# Minibinder changes against a stress-response A/B barrel protein

The target is the stress-response A/B barrel domain-containing protein.

Target sequence: MAARGITRVTLFKVPKEGDQKTFLDFYGKMKSKALKDGKPYILSVEAGLPFEDKRAQGYTVSVITKFASKADFDYYDTECAAHAELKEFAKTAHEGVMMVFFENALA

Starting minibinder: SRYYYYYYYDMFLRLQRFVDFLVRDRPDLDEEEREKLRRAEYLLREFERAVRSGRASEAELAAAHARADKQLDAFLHLI

The two are predicted to dock like this:
């Protein structure tokens, strides 16, 4: 039975524009920098600054990250050194995070 | 002298923001995690006092910042 892909959606409340740019720099390098057993494993990373809209509820950085399997998602979530570096920066730069992850029910 | 005061005041505000996020958004922390958060809050208050005193050396501010910052590493898995 083939593993099912996982989509991770992450939103951050990042009040300073300079920090928003730094988040985008981290994510722009994430696909190439994140390694599992010495090899890139992230299928895609897309990130951007939401357009102004009251429904955005104060979120200022949006990210979609895709993985080939739950195992790769779990590795990203708890083991990945590149993601740990981002988390260390995020500690001092964000004031709120929302994350959901799921299999694409429409595929 | 005023230069490093502004820097460490900004660092204090950034750590306070993360603590506020933990308090506001994670009422589900278990007792061990809450104990760690209380310790982090204590260290953050010590850092705040050092910054607000206007009499701490740069080295003292750096040390107070580092202690609070390191304690908050326990919560990075929530990001």
């Amino acid at each position: 039975m083939a593993a099912r892909g996982i989509t991770r959606v992450t939103l951050f409340k990042v009040p300073k524009e300079g920090d928003q740019k730094t988040f985008l720099d981290f994510y722009g390098k994430m696909k190439s920098k994140a390694l599992k057993d010495g090899k890139p494993y992230i299928l895609s990373v897309e990130a951007g600054l939401p357009f102004e809209d009251k429904r955005a509820q104060g979120y200022t950085v949006s990210v979609i990250t895709k993985f080939a399997s739950k195992a790769d998602f779990d590795y990203y979530d708890t083991e990945c050194a590149a993601h740990a570096e981002l988390k260390e920066f995020a500690k001092t730069a964000h004031e709120g995070v929302m994350m959901v992850f799921f299999e694409n029910a429409l595929a | 002298s005023r230069y490093y005061y502004y820097y460490y005041y900004d660092m204090f505000l950034r750590l306070q923001r993360f603590v506020d996020f933990l308090v506001r958004d994670r009422p589900d922390l278990d007792e061990e995690e809450r104990e760690k958060l209380r310790r982090a809050e204590y260290l953050l208050r010590e850092f705040e006092r050092a910054v607000r005193s206007g009499r701490a050396s740069e080295a003292e501010l750096a040390a107070a910042h580092a202690r609070a910052d390191k304690q908050l590493d326990a919560f990075l898995h929530l990001i």

All structures and outcomes here are computed predictions, not laboratory measurements.

## The helices facing target K91 and T92

The first mutant is D69K/L76H/L78W, on binder helix 3. In the starting design, D69 forms a salt bridge with target K91, L76 rests against target K87, E88 and K91, and L78 grazes target V97. Predicted binding after these changes is weaker, so the start remains the parent, meaning the best design so far. The mutant has no reliable docked arrangement. A lysine facing target K91 may repel it, though the changes cannot be separated.

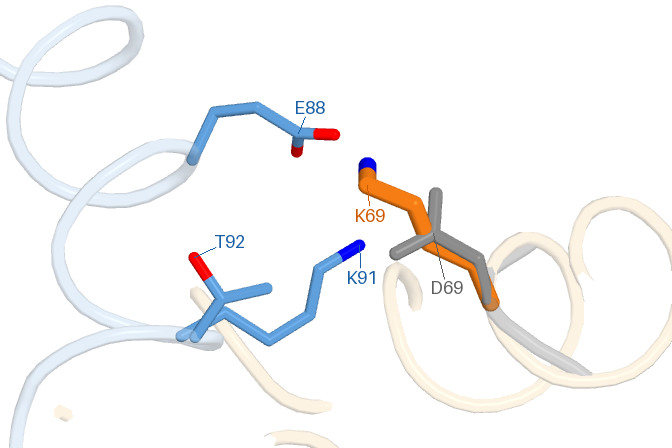
D69K is overlaid on the parent's pose, with the old side chain gray, the new one orange and target E88, K91 and T92 blue. Each close-up shows one of several predicted models, with close polar atoms joined by dashes; some don't hold up in repeat predictions, and the text doesn't count them.

Next is R14A/D73P. Binder R14 pairs with target D19 and hydrogen-bonds to the backbone of target T92, while binder D73 pairs with target K91. This complex is likely looser than the parent's, and its geometry is uncertain. Alanine cannot make arginine's polar contacts and proline tends to disrupt helices, so either could be responsible.

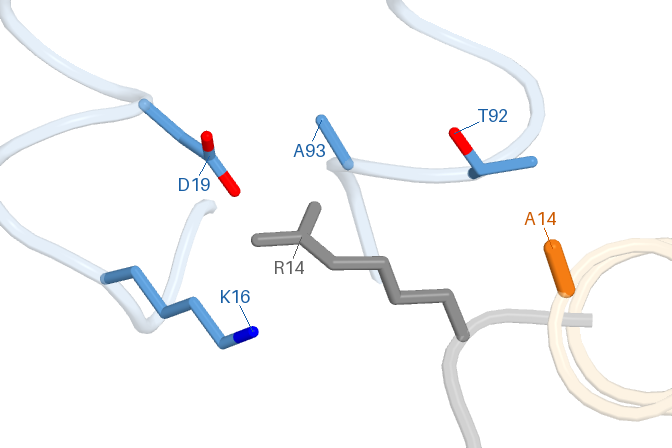
R14A is shown with target K16, D19, T92 and A93.

L76E alone replaces the leucine lying against target K87, E88 and K91. For binding, the change is predicted to be detrimental. No dependable pose emerges, but leucine probably suits the hydrocarbon stems of those side chains, whereas glutamate brings a like charge toward target E88.

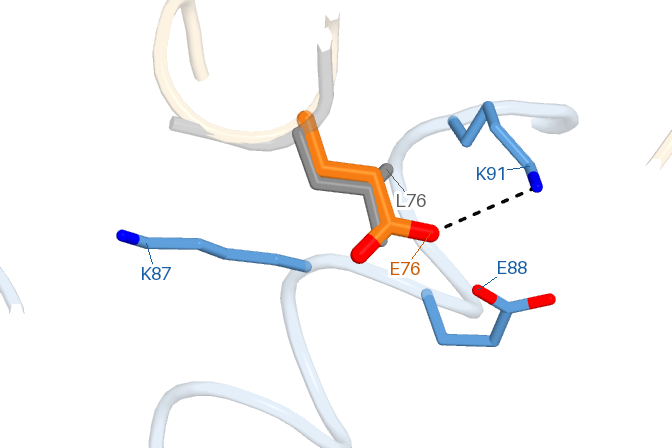
L76E is shown with target K87, E88 and K91.

F18M, on helix 1, replaces a ring that touches target K91 and H94. With this change, binding is expected to strengthen, and the mutant becomes the parent. M18 keeps the contact with target K91, and binder F21 now reaches target H94. A slimmer, flexible side chain may let the neighboring ring settle in.

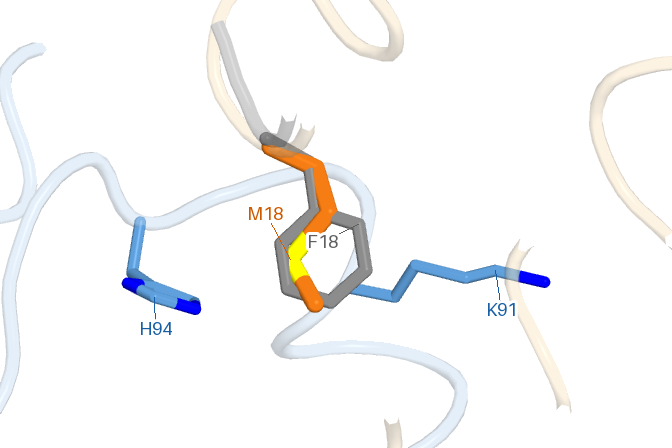
F18M appears beside target K91 and H94.

D10M/L72M/D73A alters binder D10, salt-bridged to target K16, along with L72 and D73, which meet target K91 through packing and charge respectively. The prediction puts it far behind the parent, with no convincing placement on the target. Removing acidic partners from both lysines is a plausible cause.

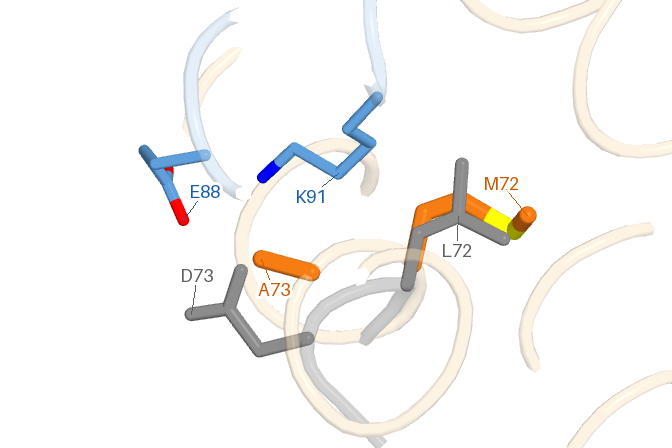
D73A and L72M are overlaid on the parent's pose near target E88 and K91.

In L15D/F21Y/L76V, the old L15 skims target T92, F21 lies along target H94 through V97, and L76 touches target E88 and K91. Modelled binding is weaker than the parent's. Y21 keeps the ring's contacts, D15 still skims target T92, and V76 touches target K87 and K91. These small shifts explain little, although aspartate and valine are both poorer helix formers than leucine.

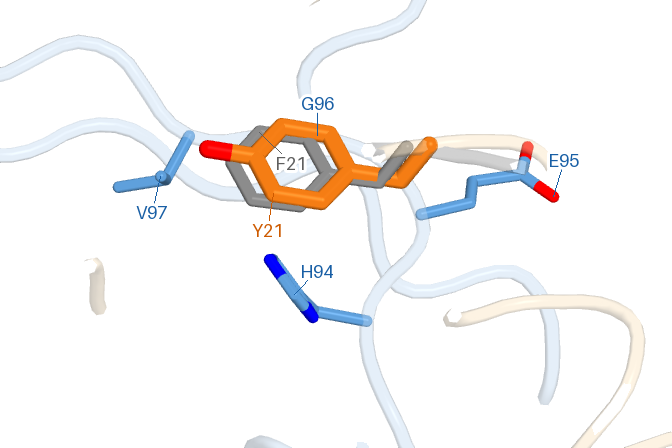
F21Y is shown against target H94, E95, G96 and V97.

E41Q/D73N turns two binder acids into amides. E41, on helix 2, has no lasting target contact, while D73 pairs with target K91 but also sits near target E88. The resulting complex is likely tighter, and both changes are carried forward. N73 hydrogen-bonds to target K91, so it may keep a useful partner while shedding repulsion from E88. A contribution from E41Q cannot be excluded.

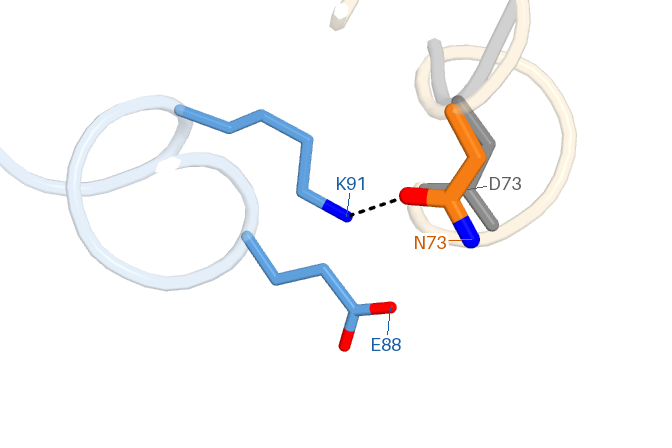
D73N is shown with target E88 and K91.

D69Q/N73Q/L76K changes three binder residues around target K91: the salt-bridging D69, the hydrogen-bonding N73, and L76, which also touches target K87 and E88. The computed effect on binding is severely detrimental, and the pose is unresolved. Removing an acid and adding a lysine probably leaves this patch too positive for the target's lysines.

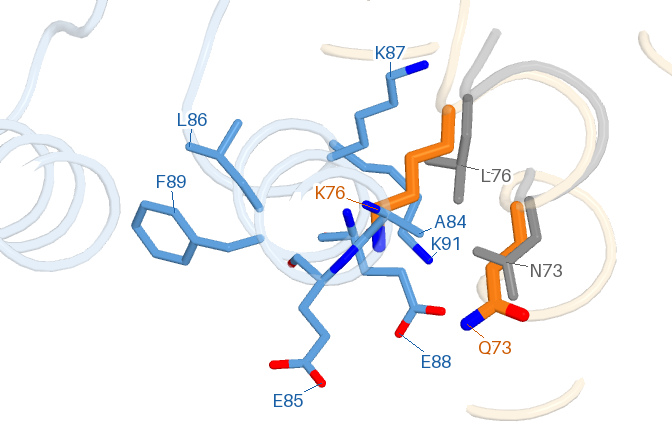
L76K and N73Q are overlaid on the parent's pose near target K87, E88 and K91.

## Around target H94 and the neighboring helix

M18W puts a bulky ring in place of the methionine touching target K91. Binding is expected to weaken sharply. W18 contacts target K91 and H94, and binder I79 gains a backbone hydrogen bond to target R8. However, binder R17, F21 and R24 lose contacts with target P15, H94 and E95 respectively, suggesting that tryptophan props helix 1 away from the surface.

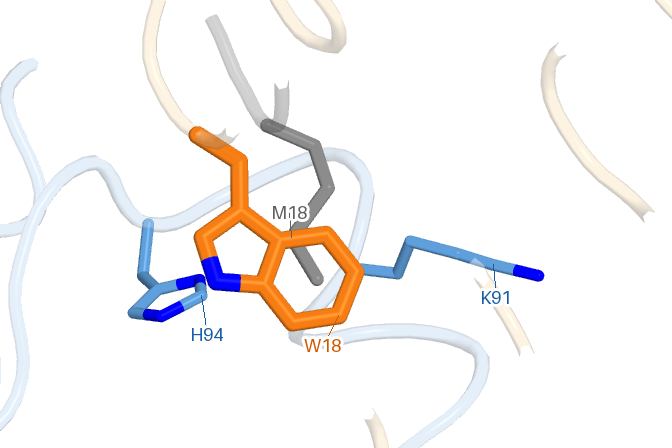
M18W appears beside target K91 and H94.

F21Y alone adds a hydroxyl to the ring lying along target H94 through V97. It is predicted to come out about level with the parent and is not kept. Y21 retains target H94, E95 and G96 but loses V97, while binder I79 gains a backbone hydrogen bond to target R8. Either ring seems acceptable in this background.

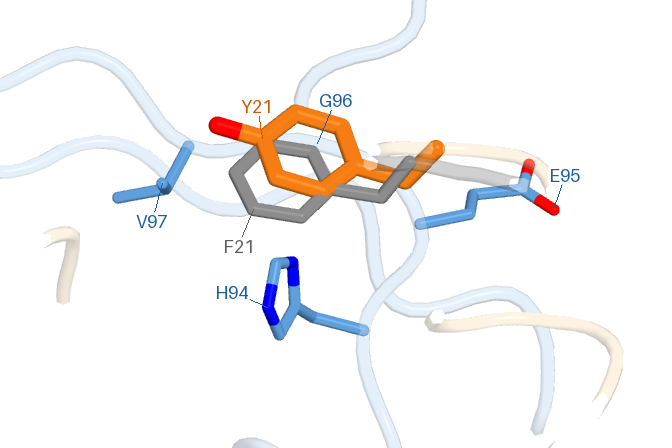
F21Y is shown with target H94, E95, G96 and V97.

L72D/L76D replaces two leucines that flank target K91, with L76 also touching target K87 and E88. Predicted binding is much weaker, and no trustworthy pose is found. Acids might look attractive beside lysines, but these positions appear to need nonpolar bulk against the lysine stems. The aspartates may also destabilize helix 3.

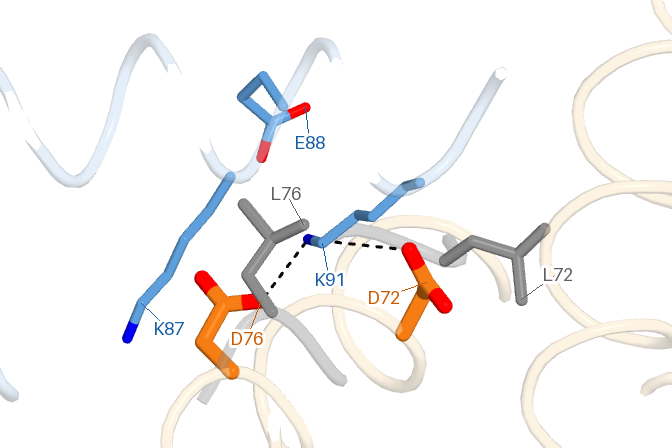
L76D and L72D are shown with target K87, E88 and K91.

R14M/R24H/L76V replaces the arginine holding target D19 and T92, the arginine bonded to the backbone of target E95, and the leucine against target K87, E88 and K91. This complex is likely far looser than the parent's and cannot be placed reliably. Losing the arginines' polar contacts may matter, as may the shorter side chain at binder position 76.

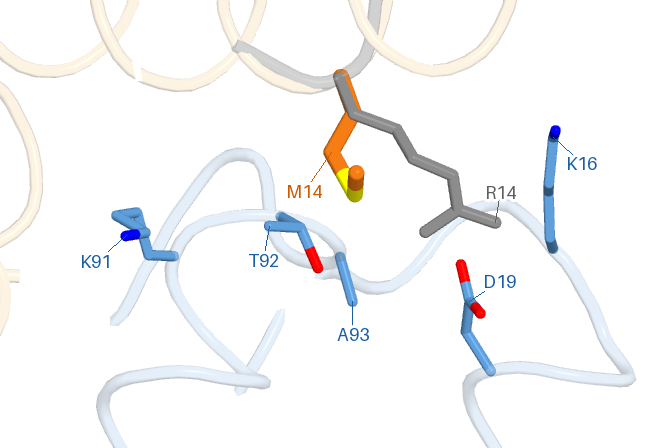
R14M is overlaid on the parent's pose near target K16, D19 and T92.

## Helix 1 along target P15 and the E95 strand

In L15M/F21Y/V23A, the old L15 brushes target T92, F21 covers target H94 through V97, and V23 makes no consistent contact. The set is predicted to benefit binding and becomes the parent. M15 still brushes target T92, Y21 touches target E95 and G96, and binder I79 gains a backbone hydrogen bond to target R8. Binder M18, R24 and L76 lose their links to target K91, the E95 backbone and E88 respectively. The contacts do not explain the gain. Since F21Y alone is neutral, the other changes or the combination probably matter.

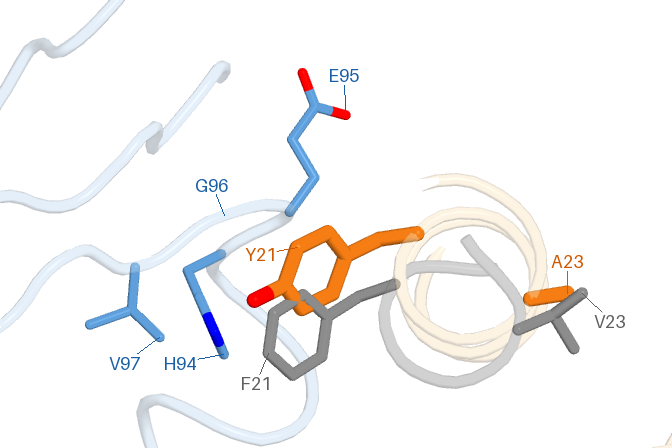
F21Y and V23A are shown with target H94, E95, G96 and V97.

D10E/R14K/Y21R changes the binder's partners for target K16, for D19 and T92, and for E95 and G96, in that order. With these changes, modelled binding weakens greatly. E10 makes no stable contact, and K14 stays near target K16 and T92 without bridging to D19. R21 touches target H94 and E95 and bonds to the H94 backbone, while binder M18 shifts from target H94 to K91 and binder L72 loses K91. Preserving charge at positions 10 and 14 apparently does not preserve salt-bridge geometry, though losing the ring may also contribute.

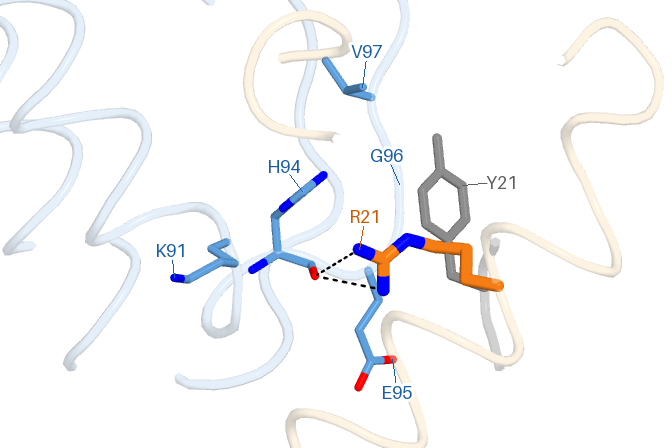
Y21R is shown with target K91 and H94 through V97.

R17Y replaces an arginine that, in this parent, leans on target E95 without a salt bridge. If tested, it is expected to come out ahead of the parent, and it is kept. Y17 touches target P15, A93 and E95, and binder M18 regains target K91, although binder D69 loses its backbone hydrogen bond to that lysine. The broad ring probably covers the nonpolar proline and alanine better than arginine does.

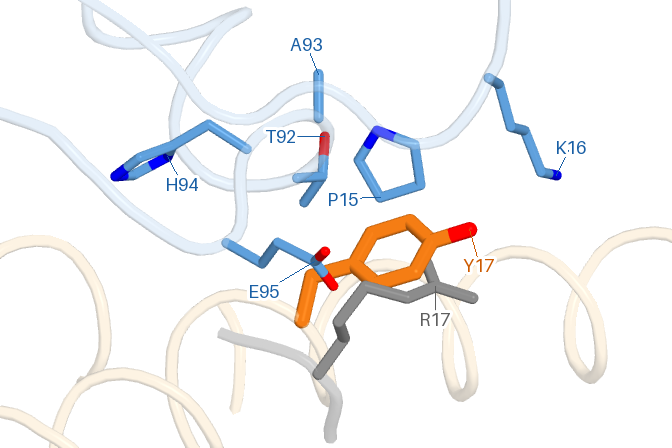
R17Y appears among target P15, A93, H94 and E95.

Y21F/R52A removes the hydroxyl from the ring on target E95 and G96 and trims a helix 2 arginine with no regular target contact. Computed binding is much weaker. Yet F21 adds target V97, and binder R24 regains its bond to the target E95 backbone, so the contacts do not account for the drop. Given the earlier tie between the rings, R52A may affect the binder's own fold, but it is not tested alone.

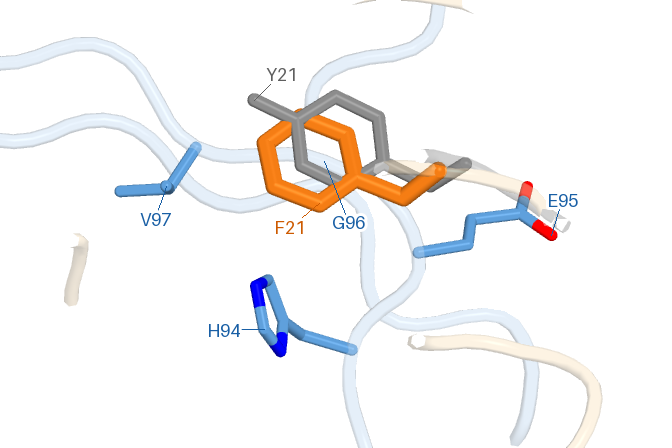
Y21F is shown against target H94, E95, G96 and V97.

M18V/R24W changes the methionine resting on target K91 and H94 and an arginine that only just reaches target E95. The complex is likely far looser than the parent's, with no well-defined pose. Valine may be too short to replace methionine, or tryptophan too bulky beside the strand.

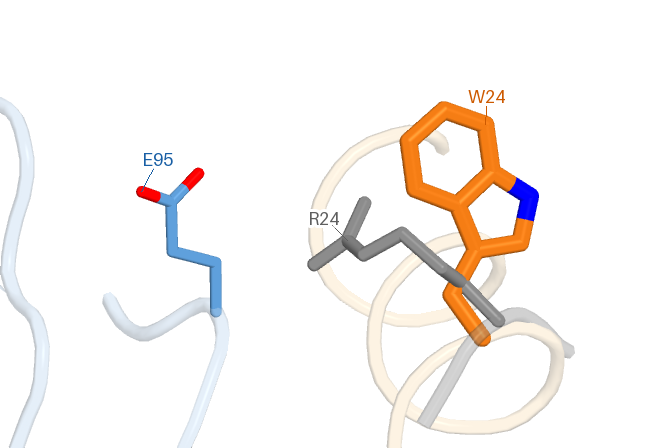
R24W is overlaid on the parent's pose near target E95.

## The whole interface

The best design carries L15M/R17Y/F18M/F21Y/V23A/E41Q/D73N. It is predicted to bind far better than the start, and its interface is modelled with confidence.

Final sequence: SRYYYYYYYDMFLRMQYMVDYLARDRPDLDEEEREKLRRAQYLLREFERAVRSGRASEAELAAAHARADKQLNAFLHLI

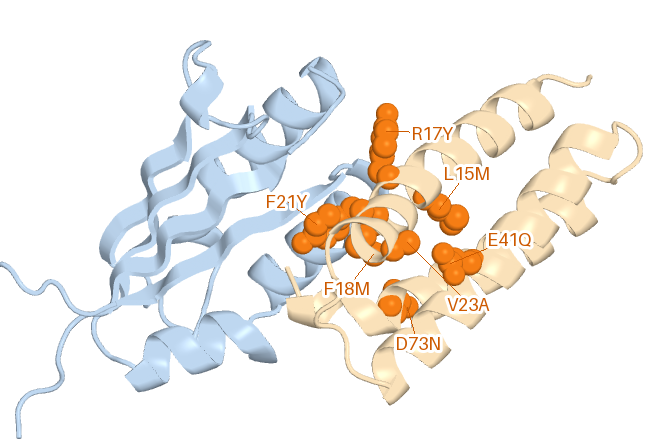
The final complex has the target in pale blue and the binder in pale orange, with side chains that differ from the start as orange spheres.

The predictions favor a binder that surrounds target K91 with both polar and nonpolar partners. On helix 3, D69 supplies a salt bridge and N73 a neutral hydrogen bond, while L72 and L76 pack against the lysine. Binder I79 extends this patch to target F12, K87, A90 and H94, though it is never varied.

On helix 1, they favor keeping D10 for target K16 and R14 for target D19 and T92. Position 17 does better with tyrosine over target P15, A93 and E95, position 18 with flexible methionine than with a large ring, and position 21 is served by an aromatic ring along target E95 and G96. Binder M15, A23 and Q41 arrive in favorable combinations, but their individual value is unknown.

The clearest things to avoid, each predicted from a single change, are glutamate at binder position 76 and tryptophan at 18. Combined changes also argue against other charged replacements for the helix 3 leucines, positive charge facing target K91, proline within helix 3, and replacing D10 and R14, even with residues of the same charge.